Q: The target is a Bsp6I family type II restriction endonuclease, or one domain of it: MIKKEIELNLPEGNFKADIIEFEEKDRKKLLEIYNTWRTLCTKLNEMQARSVNLPEGLSESSFCLEMNCVRTTGGVKNSRGVKVNTSFDAYNTSNNKRIQVKACSVLPDLTSFGPKSIWDELYFVDFYRDGSWDGKFDIYKIETNDIYTNSVNAGQSFTDQQAQQRRPRFSIYSDIIIPKGLSPIKTGDLKI

The starting design is a 64-residue minibinder: QTAAEAYRELTRRYEDYLDGRDRSRSGPPFVFRFDGRTYRKRPRRERDFEELFRRLRRALRRER

Co-folded model of the target and the binder:
Amino acid sequence: MIKKEIELNLPEGNFKADIIEFEEKDRKKLLEIYNTWRTLCTKLNEMQARSVNLPEGLSESSFCLEMNCVRTTGGVKNSRGVKVNTSFDAYNTSNNKRIQVKACSVLPDLTSFGPKSIWDELYFVDFYRDGSWDGKFDIYKIETNDIYTNSVNAGQSFTDQQAQQRRPRFSIYSDIIIPKGLSPIKTGDLKI
Amino acid sequence: QTAAEAYRELTRRYEDYLDGRDRSRSGPPFVFRFDGRTYRKRPRRERDFEELFRRLRRALRRER
Repeated sequence: MIKKEIELNLPEGNFKADIIEFEEKDRKKLLEIYNTWRTLCTKLNEMQARSVNLPEGLSESSFCLEMNCVRTTGGVKNSRGVKVNTSFDAYNTSNNKRIQVKACSVLPDLTSFGPKSIWDELYFVDFYRDGSWDGKFDIYKIETNDIYTNSVNAGQSFTDQQAQQRRPRFSIYSDIIIPKGLSPIKTGDLKI
Repeated sequence: QTAAEAYRELTRRYEDYLDGRDRSRSGPPFVFRFDGRTYRKRPRRERDFEELFRRLRRALRRER
């Protein structure tokens, strides 16, 4: 993996961010982390305890490796070098899109969003699939409008809750993927 | 009832469980079809929900 600072070309102007570029050789490192996580979950299940969520660093890095995106690791800085309050998980340098990555590794996939979450594209990464633990993960692209218009609580939309400075919570899989019959745009495999 | 409808219903029950509105004792059981059989379940613990979600995920994959 290659750690560097790059310039981001955003609608709000030019910013700088610390990022990680992934290389094919990093797949073995991600697989090692995945196997450690699986061992932890197995031991918890032997004690009749619930599995733990897969770390965000693994899901975001697996997404970036598969999709040729860079992972953002530090704050975003403005032209004066001052850290700004902007939050996204990845960036596509080919089209300058800000990316949010949401993942499922324990069921169900109840996803929370911050009241000020910003993205150009959102992806859902399903590591659970059918619970076979074969090292594969399905990547879905979720249309932003489907998120914004989703009914999340008491007849309120996602957008209604954000306007109230709340944190919307819902299942992307149950509320969007299943009803719309979405297929993965890509399936990654850490065990190749 | 389809596997998709059952999955969405189980999700709603799990949200109630997380929010302290678990009605597993007093409400209707969770009913689903799997492998040509009809099951009636009353999940009470986190692990019970995980097992049911796993079964429904497998059913959804077969339908796709």

Where do they meet?

A: The binder's first helix lies against target P108, L110, Y173, S174 and I178. Its second reaches target L107, D126, the loop around Y128 to D130, and R50. Structures and binding effects alike are computed here, so however plausible, none is a measurement.

Q: Binder E15 rests against target L110, and binder R55 has no lasting contact. What would you expect from E15M with R55I?

A: Expect stronger binding, probably. M15 still meets target L110, and may suit a leucine better than a charged glutamate does. I55 makes no lasting contact, and neither substitution is isolated. This variant becomes the reference.

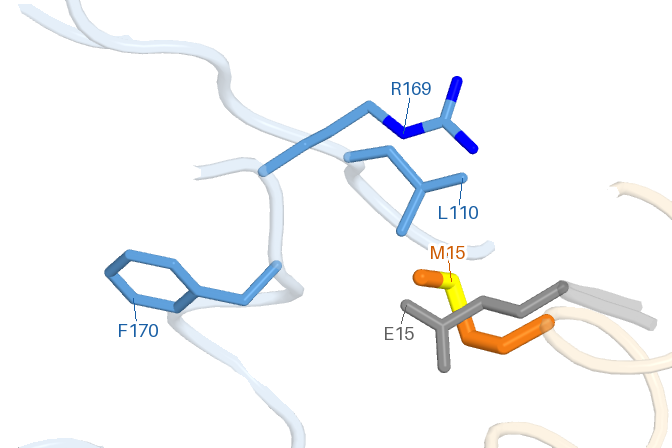
E15M beside target L110, R169 and F170, with the old side chain gray, the new one orange and the target blue. These views use one predicted model apiece and draw its polar contacts as dashes; a bond that most other predictions lack is treated as absent in the text.

Q: Binder A4 grazes target I178. Binder R57 lies against target L107, Y128, R129 and Y173, forms a salt bridge with D126 and hydrogen-bonds to the R129 backbone. Categorise A4V with R57E.

A: Strongly affinity-reducing, by prediction. V4 sits against target I178 and E57 hydrogen-bonds to target Y173, but the salt bridge and backbone bond disappear. A negative charge near target D126 is the likely trouble.

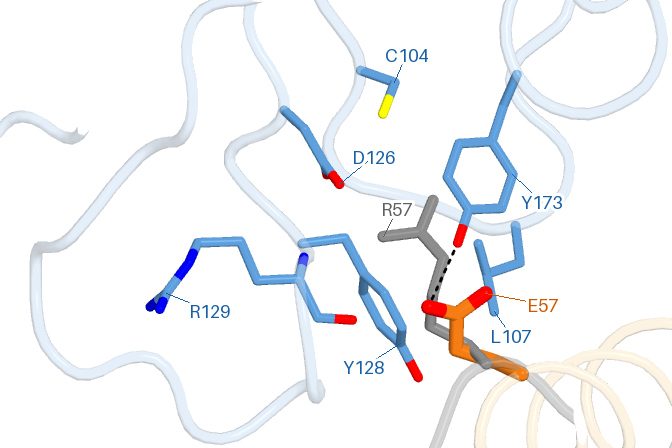
R57E among target L107, D126, Y128, R129 and Y173.

Q: Binder Y7 touches target Y173, S174 and I178. How does binding shift with Y7M plus R57S, which replaces the partner of target D126?

A: It shifts downward in the model. M7 trades those neighbours for target L107, and S57 only brushes its surroundings, probably too short to reach far.

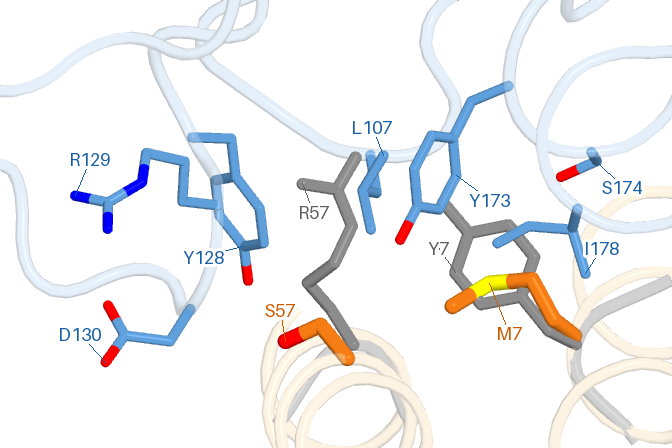
R57S and Y7M near target L107, Y128, Y173 and I178.

Q: Binder L18 skims target L110 and R169, while binder R57 bonds to target D126 and R129. Is the binder improved by L18F with R57T?

A: It appears not; predicted binding worsens greatly. No reliable placement emerges, so there are no contacts to read, though threonine lacks arginine's reach and charge.

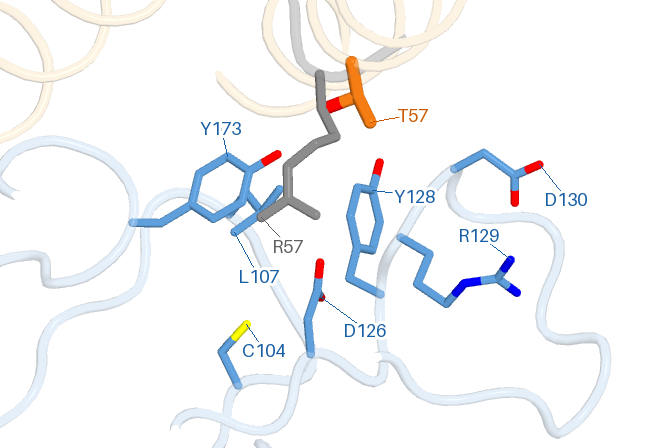
R57T with target L107, D126, Y128 and Y173.

Q: Binder L60 lightly touches target Y173 and I178. Would swapping the reference for L60F with R57S, again replacing the bridging arginine, improve our hit?

A: No, a large predicted setback, with the binder's position uncertain. It falls further than the earlier S57 variant, but the partner substitutions differ, so L60F cannot be blamed alone.

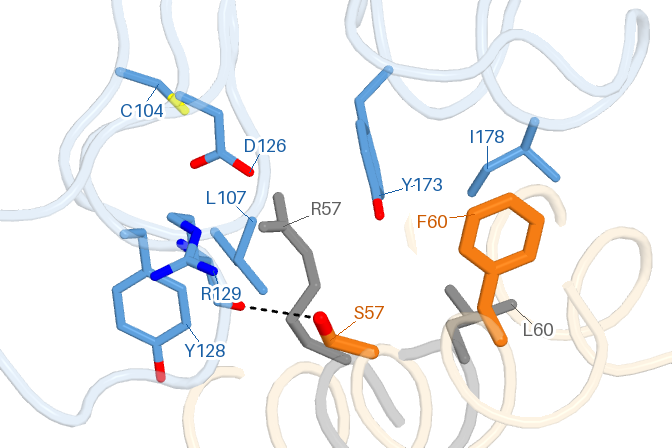
R57S and L60F near target D126, Y128, Y173 and I178.

Q: Would Y7W with L18W be a step backward? Binder Y7 sits by target Y173, S174 and I178, and binder L18 just reaches target L110 and R169.

A: Yes, computed binding worsens sharply. W7 adds target L107, P108 and a hydrogen bond to S174, and W18 lies against target R50 and L110. However, binder F53 and R57 lose target L107, so the bulky rings may displace existing packing.

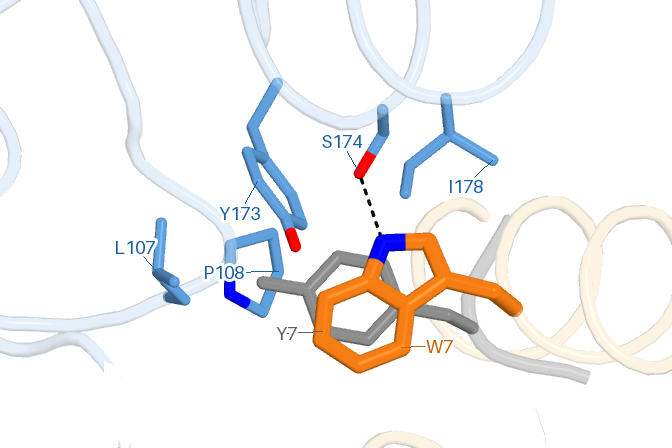
Y7W beside target L107, P108, Y173 and S174.

Q: Binder R8 lies along target S174, I178 and P179, next to binder Y7 on the same target helix. What would you expect from Y7L with R8M?

A: Expect much weaker binding, likely. The model finds no convincing arrangement. Removing both polar tips and the ring may loosen the hold on that helix.

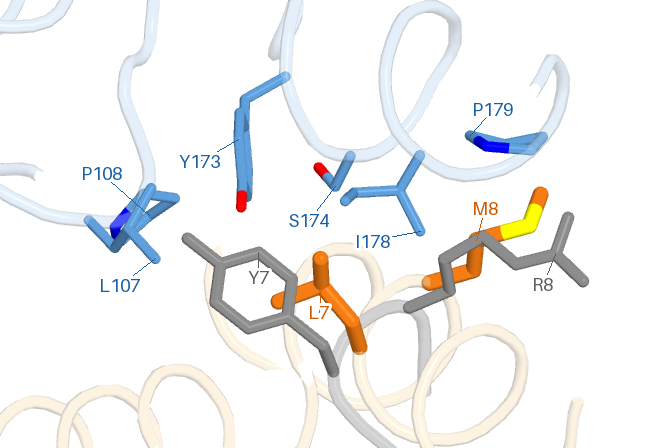
Y7L and R8M near target Y173, S174, I178 and P179.

Q: Binder M15 touches target L110, and binder R57 pairs with target D126. Categorise M15I with R57Q.

A: Affinity-reducing, as modelled. I15 keeps target L110. Q57 keeps target L107 and the R129 backbone bond, but loses D126, Y128 and Y173, suggesting that the hydrogen bond is not enough.

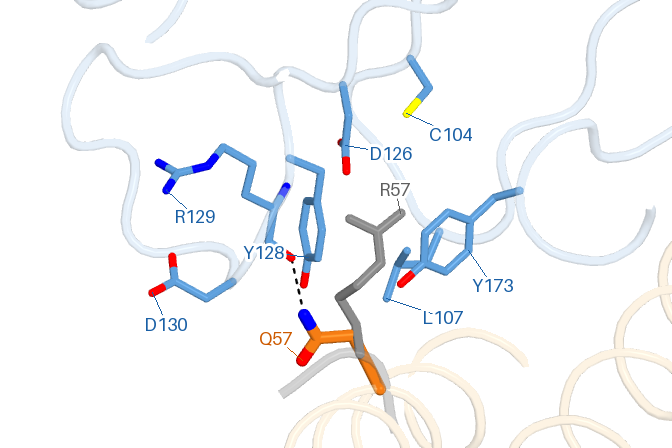
R57Q among target L107, D126, R129 and Y173.

Q: Binder F53 covers target L107 and P108, and binder R57 shares that leucine. How does binding shift with F53M and R57E?

A: Far downward, the prediction says, with no dependable complex. Losing the ring may compound the charge reversal.

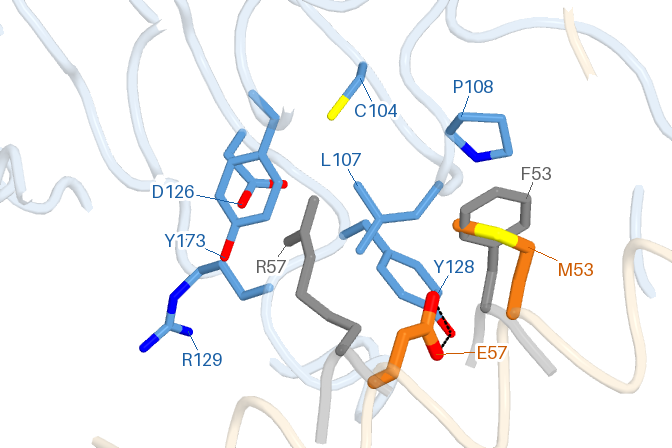
R57E and F53M near target L107, P108 and D126.

Q: Binder Y14 rests on target P108 and L110. Is the binder improved by Y14L with R57K, which puts lysine in place of target D126's partner?

A: It appears not; modelled binding drops steeply and the docking is unresolved. Lysine keeps the charge but lacks arginine's flat, multiply bonding tip, although Y14L could equally be responsible.

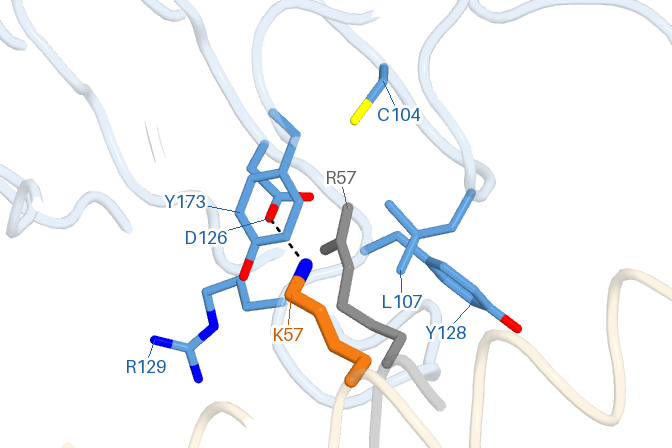
R57K with target L107, D126, Y128 and Y173.

Q: Binder R8 contacts target S174, I178 and P179, and binder F53 contacts target L107 and P108. Would swapping the reference for R8K with F53P improve our hit?

A: No, a severe setback in the prediction. K8 only grazes target S174 and D175, and P53 keeps just target L107. Proline may also distort the second helix, where binder R57 loses target Y128.

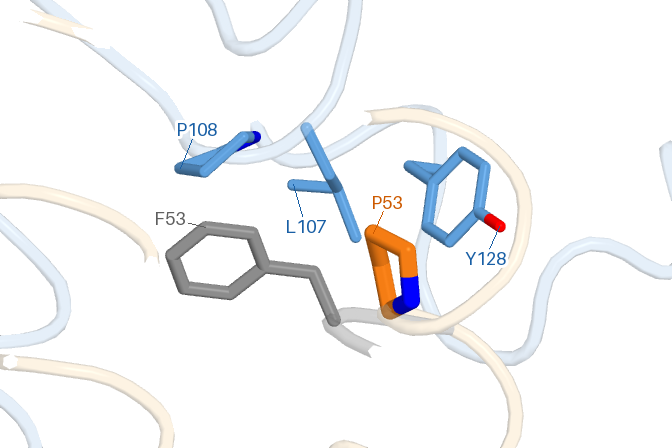
F53P beside target L107, P108 and Y128.

Q: Binder E9 in the first helix and S24 in a loop have no persistent target contact. Would E9S with S24E be a step backward?

A: No, a predicted step forward, and the new reference. Neither new residue engages the target. Binder R8 gains a hydrogen bond to the target S174 backbone while binder R58 loses one to D130's, so contacts offer no clear explanation.

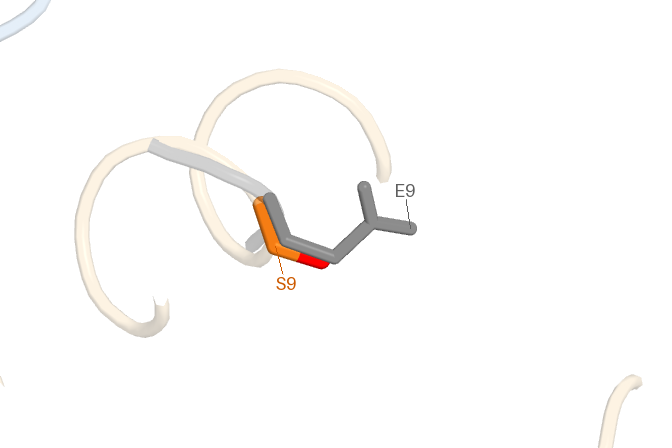
E9S, with no target residue near enough to draw.

Q: Binder A4 brushes target I178, and binder F53 lies over target L107 and P108. What would you expect from A4E with F53W?

A: Expect weaker binding, likely. W53 keeps both neighbours and E4 meets target I178, but binder R8 loses its packing against target S174. A charge beside isoleucine or an oversized ring could be at fault.

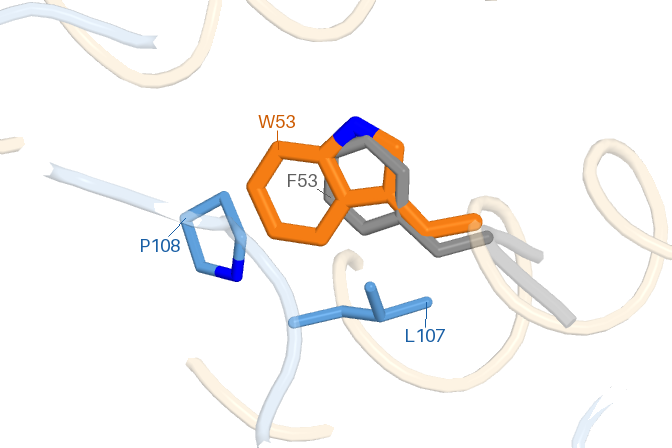
F53W beside target L107 and P108.

Q: Categorise A4S with Y7F, where both old residues reach target I178 and the tyrosine also meets target Y173 and S174.

A: Predicted to be strongly affinity-reducing. The binder shifts: F7 leaves target Y173 and I178 for L107 and P108, while S4 still skims I178. The tyrosine hydroxyl may help position the ring, though A4S clouds that inference.

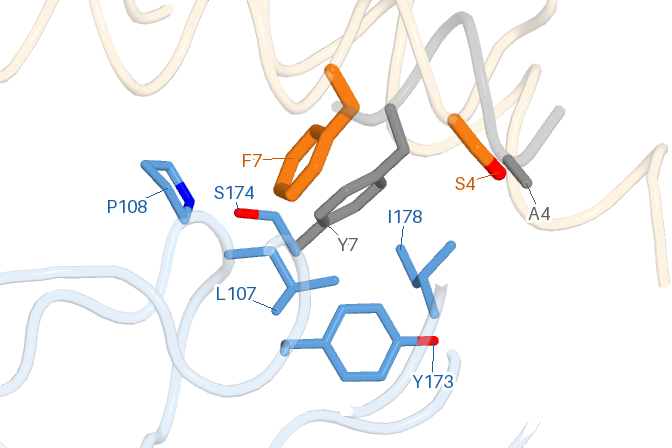
Y7F and A4S near target L107, P108, Y173 and I178.

Q: Binder A3 has no stable contact, and binder R54 grazes target L107, Y128 and G131. How does binding shift with A3I and R54Y?

A: It shifts upward in the model, making this the reference. I3 stays clear, Y54 lightly touches the same residues plus target D130, and binder R58 regains its bond to the D130 backbone. The ring may help settle the binder against that loop.

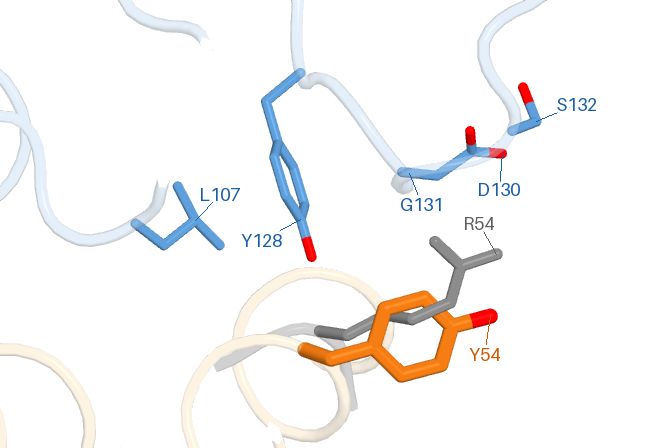
R54Y beside target L107, Y128, D130 and G131.

Q: Binder F53 covers target L107 and P108, and binder Y54 skirts the target Y128 loop. Is the binder improved by F53V with Y54V?

A: It appears not; computed binding worsens greatly. V53 keeps only target L107, and V54 merely brushes target Y128. Valines are probably too short here, and are poor helix formers.

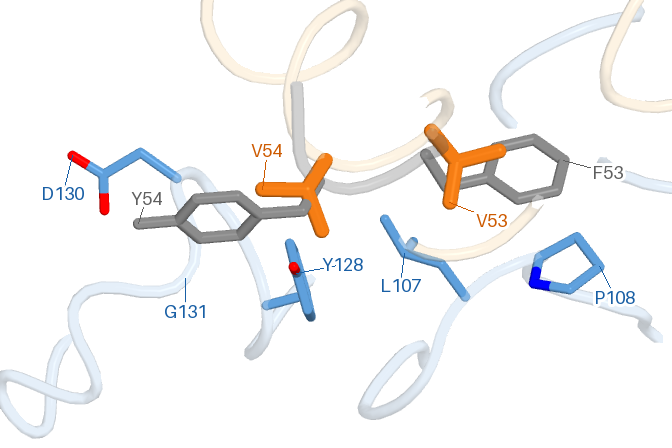
F53V and Y54V near target L107, P108 and Y128.

Q: Binder F53 and R57 both lean on target L107. Would swapping the reference for F53M with R57M improve our hit?

A: No, a large predicted setback, without a trustworthy structure. Methionine offers length, but neither a ring nor a charge.

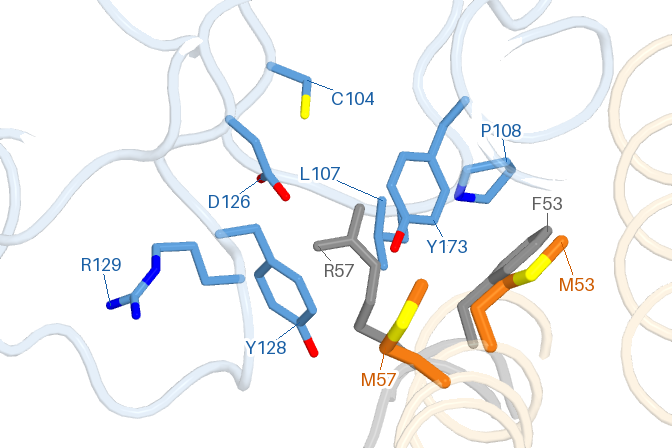
R57M and F53M near target L107, P108, D126 and Y173.

Q: Which design is best overall?

A: The one carrying A3I, E9S, E15M, S24E, R54Y and R55I. It is predicted to bind far better than the start, with a confidently modelled interface: QTIAEAYRSLTRRYMDYLDGRDRERSGPPFVFRFDGRTYRKRPRRERDFEELFYILRRALRRER

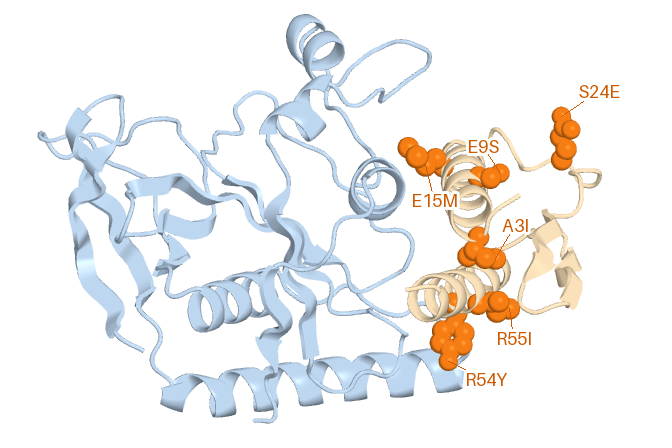
The final complex, target pale blue and binder pale orange, with changed side chains as orange spheres.

Q: What does this target want from a binder?

A: The predictions favor binder R57, whose length and charge let it lie along target L107, Y128 and Y173 while pairing with D126. They favor binder Y7 and R8 against the target helix around S174, F53 over target L107 and P108, and Y14 on target P108 and L110. Gains come at the margins and away from the interface, including methionine at binder 15 and tyrosine at 54. Substitutions always come in pairs, so individual roles are inferred. Still, the predictions argue against replacing R57, especially with an acid, and against shrinking or enlarging the rings at binder 7 and 53.